Interviewer: The target is a DUF4176 domain-containing protein.

Target sequence: MRIKEKDGALIDVYAVYWINGKLYFYGLIKDYGLSAFDVDEVKVVDSSMSGEFIFFEDGVFFKPLIAEGLLDDLIEEDLESYRRFIEILKEKEKEKEKEKIDPDFY

Starting minibinder sequence: SANMSPSERRAFDRELKALRKSNRRGRFGEPSEIQLIIAPKLQRFRELVARAAGVDDPDEVEVAELNAELQAGFQEILDLVVKLQEELAQ

Predicted starting complex, target first:
């Protein structure tokens, strides 16, 4: 899933959360972590939800954010959690390469 | 948001996290037209998630089918967001 900001920046989204009648996207910002984007302030340019997502509370989260307890630390700009999350994303890219070799895996 | 300074972004993200942790239901601003339209769909989707979580001892096939149904149901909400953004931009 991907959104575009008003200045044209593309942001990859790893969680969708709603609270108080408002929808927010948790987008990955380089060298920061996860930041919330209001649905009214961004354009959704890719609405597809690829990868493993889980439904938790009032949101949909990329599974490692919840399973490894990374969500809150990524919001708080924890550097170790950021590095761990990047490592997870790199491992998922390797798994996608294996899936391309075996197209029946989907 | 894209136009926030770094300190404003940190404050916003931490405030939203605090609201999520407090489990409070107060408004965090006025709902937009998009949010008013999707709110009842999100409520029905939450009910679907609750029913799926109530399935007793699902096997691997049932888990995969439940997850696919939930993913398709939420995908429909996201696709509606895209449609509404296009309509309101005109």

Designer: The structures and binding changes we discuss are all computed predictions, not measurements.

Interviewer: What does S32P do in the binder's loop before helix 2?

Designer: Predicted affinity decreases. Serine hydrogen-bonds to the target's D40, and with proline the binder has no reliably predicted placement. Proline cannot donate a hydrogen bond and restricts the backbone, so either effect could be responsible. The starting design stays as the reference, the best so far, on which each change is made.

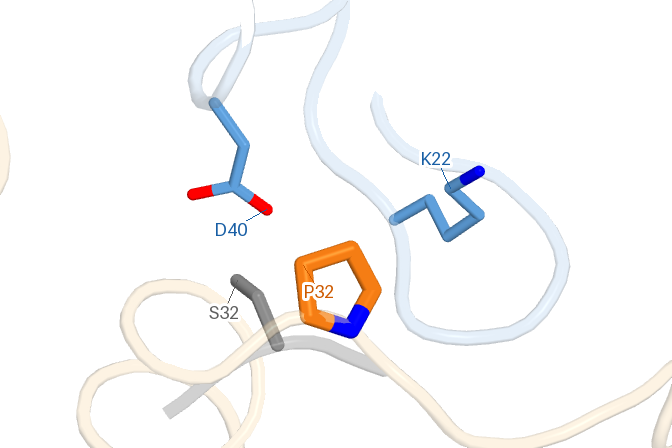
S32P, with the old side chain in gray, the new one in orange, and target residues K22 and D40 in blue. These views use one predicted model apiece and draw its polar contacts as dashes; the text counts only contacts that most of the models share.

Interviewer: What about Q35R, in helix 2?

Designer: It gives a poorer predicted binder. Glutamine rests against the target's K22 and V39, while the arginine variant's binding geometry is uncertain. A longer, positively charged side chain may be hard to fit beside that lysine.

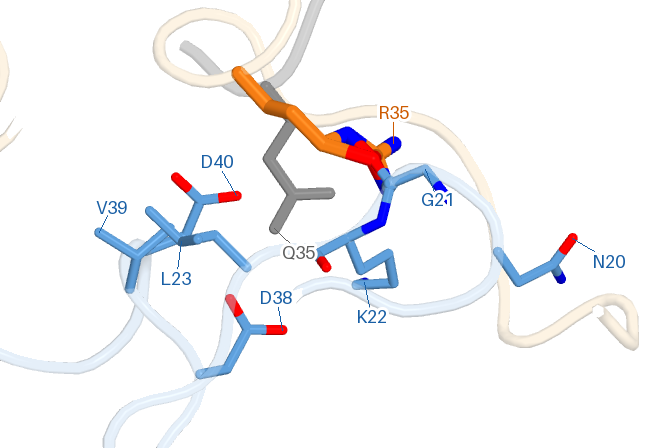
Q35R near target residues K22, V39 and D40.

Interviewer: And R27Q, in the loop after helix 1?

Designer: Predicted affinity is about the same. Either side chain only grazes the target's N20. The backbones of binder R25 and F28 gain hydrogen bonds to target N20 and Y24 respectively, without evident benefit, so the reference stands.

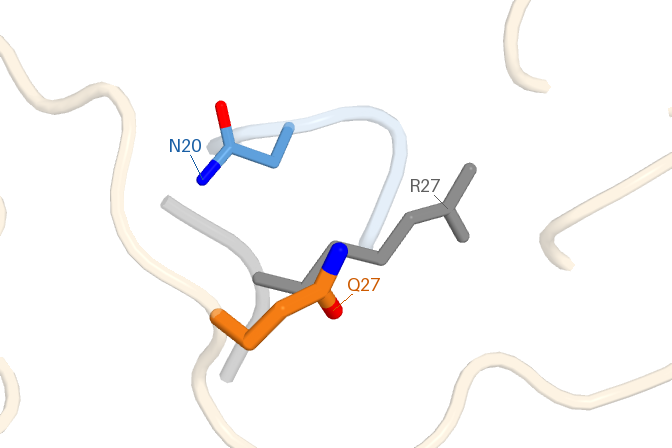
R27Q beside target residue N20.

Interviewer: How does L78D fare in helix 3?

Designer: It is predicted to destabilize the complex. Leucine nestles against the target's M1 and M49, and with aspartate no dependable arrangement emerges. The likely cost is stripping water from a charged group that the methionines cannot compensate.

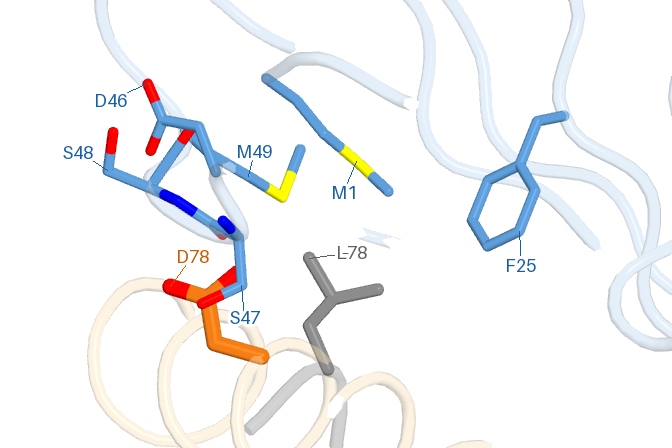
L78D laid onto the earlier design's pose, near target residues M1, F25 and M49.

Interviewer: Farther along that helix, what happens with Q85V?

Designer: Predicted affinity drops. Glutamine hydrogen-bonds to the target backbone at V39, V42 and V44, whereas the valine variant cannot be placed with confidence. Those partners have hydrophobic side chains, but what they offer here is polar backbone, which valine's side chain cannot satisfy.

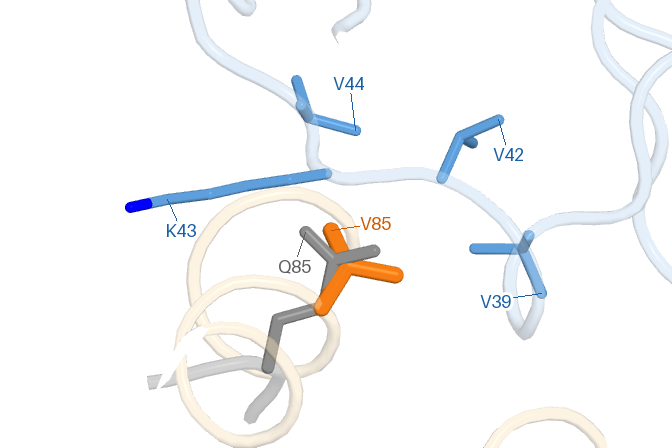
Q85V laid onto the earlier design's pose, with target residues V39, V42, K43 and V44.

Interviewer: What does the round with Q75R show, also in helix 3?

Designer: Little difference in predicted binding. Arginine keeps glutamine's hydrogen bond to the backbone of target S47 and adds one to its side chain, but binder D79 loses its own bond to that serine. Binder Q71 also gains contact with target F55 as binder F74 leaves target W18. The exchanges may cancel, and Q75 stays.

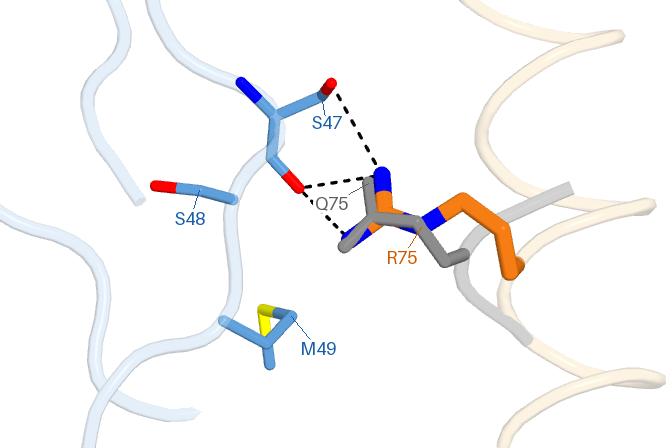
Q75R with target residues S47, S48 and M49.

Interviewer: And R24P, in the loop following helix 1?

Designer: The predicted stability of the complex hardly moves. Both residues merely brush the target's I19 and N20, so there seems to be little to lose. Proline is tolerated here but not adopted.

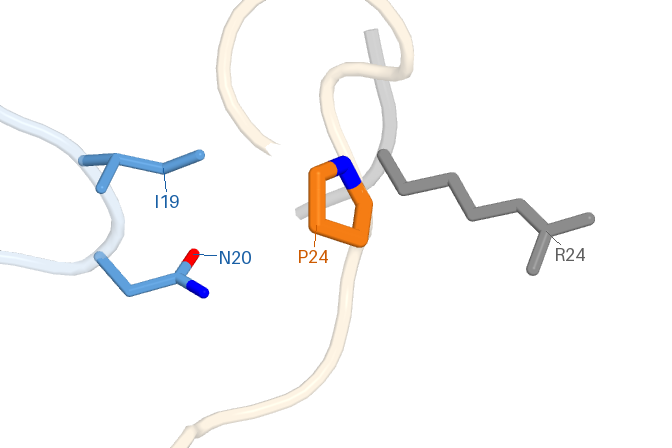
R24P beside target residues I19 and N20.

Interviewer: What comes of L19A, in helix 1?

Designer: Predicted affinity increases greatly, and this becomes the reference. Leucine lies against the target's I19, which alanine scarcely reaches. Elsewhere, binder K21 settles against target D72, and binder F12 loses contact with target A36. These contacts don't explain so large a gain. Perhaps the smaller side chain relieves crowding and lets the helix seat better.

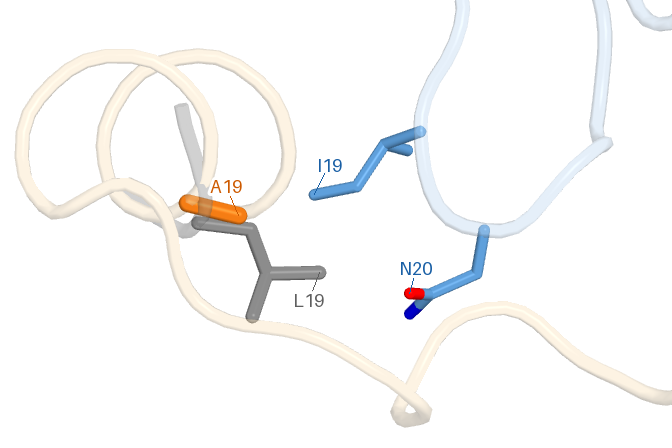
L19A with target residues I19 and N20.

Interviewer: With A19 in the binder, what does Q35N do?

Designer: It makes a better predicted binder. In the reference, glutamine touches the target's G21, K22 and V39 and hydrogen-bonds to its K22, D38 and D40. Asparagine retains the G21 and K22 packing and the D40 bond, gives up the rest, and bonds to the backbone of target L23. Binder K21 loses its packing against target D72. Taken with the arginine result, this suggests the site suits a short polar side chain. Q35N joins L19A in the reference.

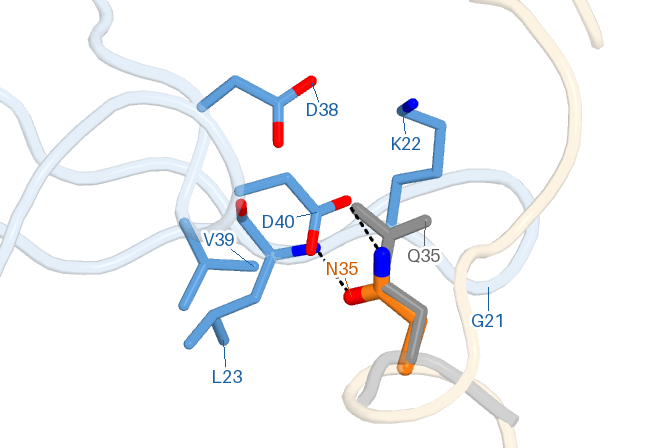
Q35N among target residues G21, K22, L23 and D40.

Interviewer: How about D13A, in helix 1?

Designer: Predicted affinity is essentially unchanged. Aspartate hydrogen-bonds to the target's Y32, S35 and A36 backbone, while alanine makes no lasting contact. Binder R9 also loses its hold on target I29, Y32 and S35. New contacts, binder V49 with target E57 and binder Q85 with target K43, might compensate, but it is unclear why the losses cost so little. The reference keeps D13.

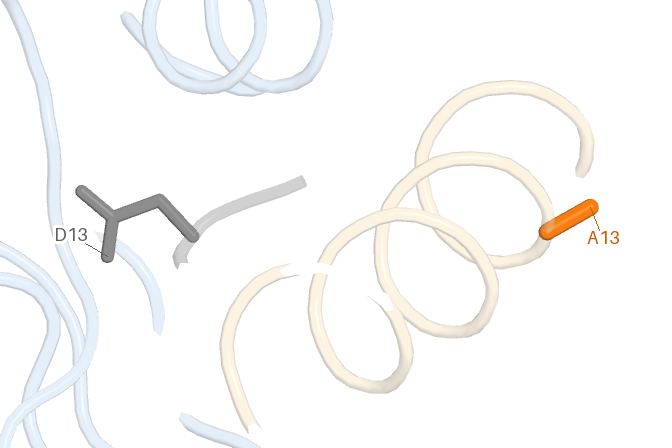
D13A, with the old binder laid onto the new pose and no target residue near enough to draw.

Interviewer: What is the effect of F74M, in helix 3?

Designer: The complex is predicted to be less stable. Methionine meets the same target residues as phenylalanine: V16, W18, M49 and V60. A rigid aromatic ring may fill this hydrophobic patch better than a flexible chain. Contacts shift elsewhere too: binder F12 and L42 come away from target Y24 and L23, although gains include a salt bridge from binder R20 to target E57.

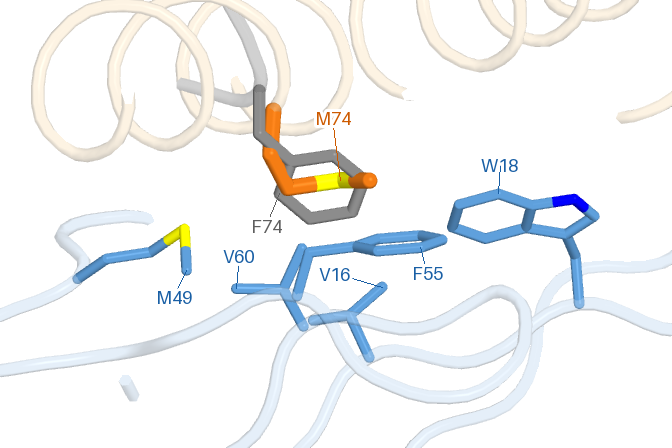
F74M against target residues V16, W18, M49 and V60.

Interviewer: Back in helix 1, what about K17Q?

Designer: It is a comparable predicted binder and is not carried forward. Lysine lies along the target's D72, I75 and E76, forming a salt bridge with E76. Glutamine hydrogen-bonds to both acids, which may substitute for the charge. Meanwhile, binder R14 loses its salt bridge to target E76, and binder R9 gains one to target E5.

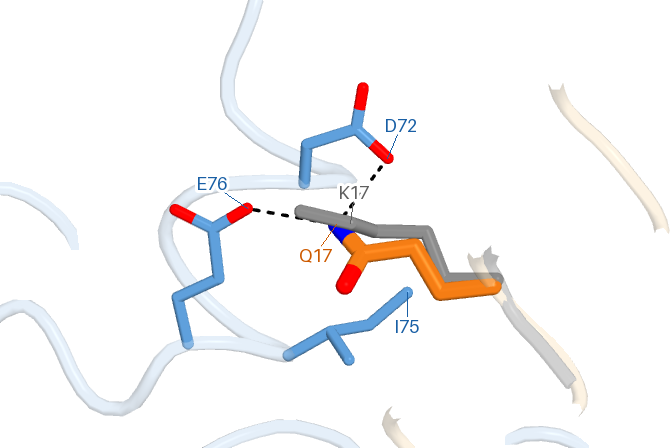
K17Q with target residues D72, I75 and E76.

Interviewer: And Q71M, in helix 3?

Designer: Predicted affinity stays about level. Both residues contact the target's M49 and F55. Methionine gives up a hydrogen bond to the M49 backbone and reaches target F53, apparently an even trade. Binder R9 again pairs with target E5, and the reference is unchanged.

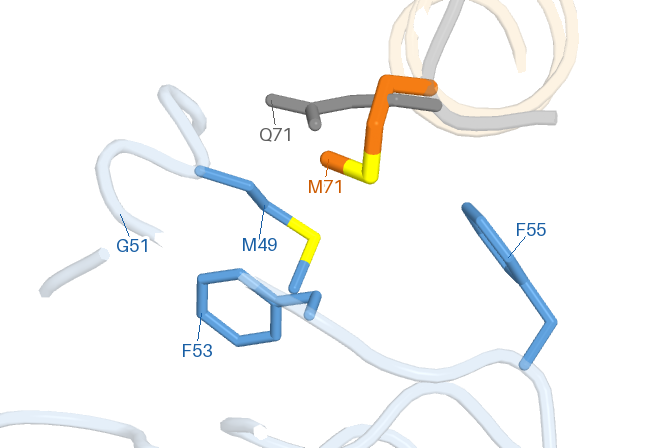
Q71M near target residues M49, F53 and F55.

Interviewer: What happens in the round with R46W, in helix 2?

Designer: Predicted affinity decreases. Arginine leans on the target's E57 and forms a salt bridge with its D58. Tryptophan spreads over target F55, D58, G59 and V60 but cannot pair charges. Its bulk may also disturb its neighbors: binder F45 and F74 lose target W18, and binder L42 loses target L23. The bridge from binder R9 to target E5 appears here too, without rescuing it.

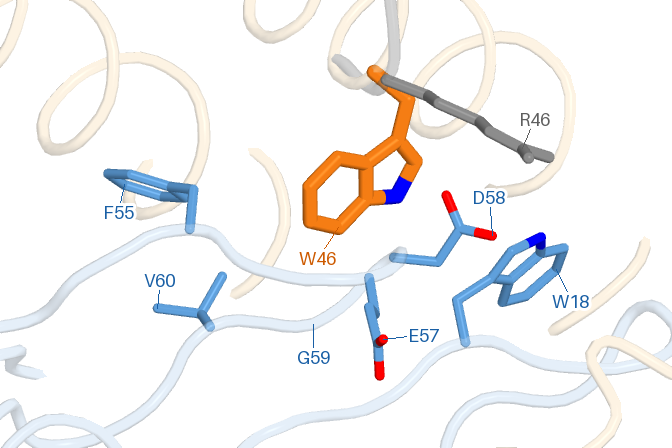
R46W among target residues W18, F55, E57, D58 and V60.

Interviewer: What does S1K do at the binder's N-terminus?

Designer: The result is a poorer predicted binder. Serine's backbone hydrogen-bonds to the target's E41, while lysine bonds to the backbone of target A36 instead. The terminus may be drawn into a less suitable position, though that swap alone is a thin explanation.

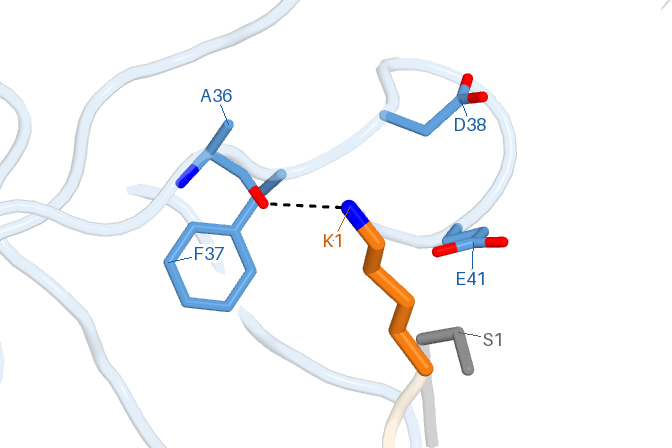
S1K with target residues A36, F37, D38 and E41.

Interviewer: And A64V, in the loop between helices 2 and 3?

Designer: It is predicted to stabilize the complex and is kept. Alanine has no consistent target contact, whereas valine forms a backbone-to-backbone hydrogen bond with the target's F55, in a strand. Branched valine favors an extended backbone, so it may shape the loop for that pairing. Helix 1 shifts its contacts as well: binder R20 and K21 gain salt bridges to target E57, and R20 bonds to target Y26, while binder F12 and R14 lose contacts with target Y24 and E76.

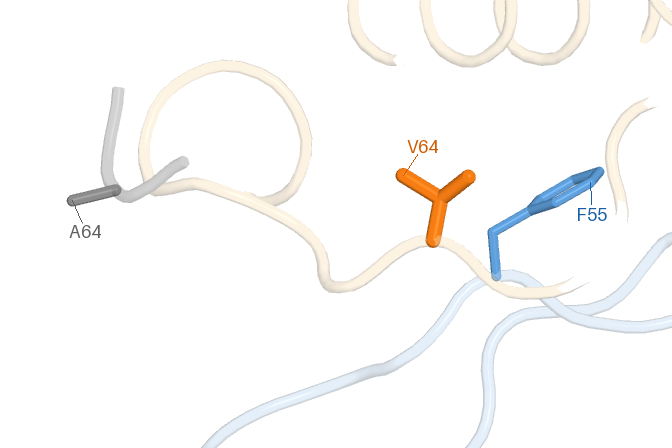
A64V beside target residue F55, with the old binder laid onto the new pose.

Interviewer: Which design is best overall?

Designer: The one carrying L19A, Q35N and A64V. It is a far better predicted binder than the start, and its interface is modelled with confidence.

Its sequence: SANMSPSERRAFDRELKAARKSNRRGRFGEPSEINLIIAPKLQRFRELVARAAGVDDPDEVEVVELNAELQAGFQEILDLVVKLQEELAQ

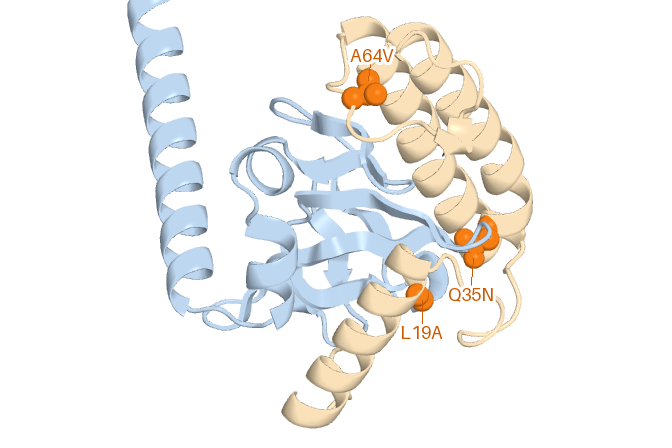
The whole final complex, with the target in pale blue, the binder in pale orange, and the side chains from L19A, Q35N and A64V as orange spheres.

Interviewer: So what does this target want from a binder?

Designer: The predictions favor hydrophobic anchors on helix 3: an aromatic F74 against target V16, W18, M49 and V60, and a nonpolar L78 against target M1 and M49. They also favor well-placed polar groups: binder S32 and a short amide at 35 for target D40, binder R46 for target D58, and binder Q85 for the target backbone at V39, V42 and V44.

Binder position 19 does better small. Valine suits position 64, in a loop where binder V64 and L66 pair with the backbone of target F55 and F53. Binder positions 13, 17, 24, 27, 71 and 75 tolerate the substitutions tried, so a visible contact is not always an essential one.

On the binder, the predictions argue against proline at 32, arginine at 35, tryptophan at 46 and lysine at 1, and against replacing the ring at 74 with methionine, putting an acid at 78, or exchanging the amide at 85 for valine.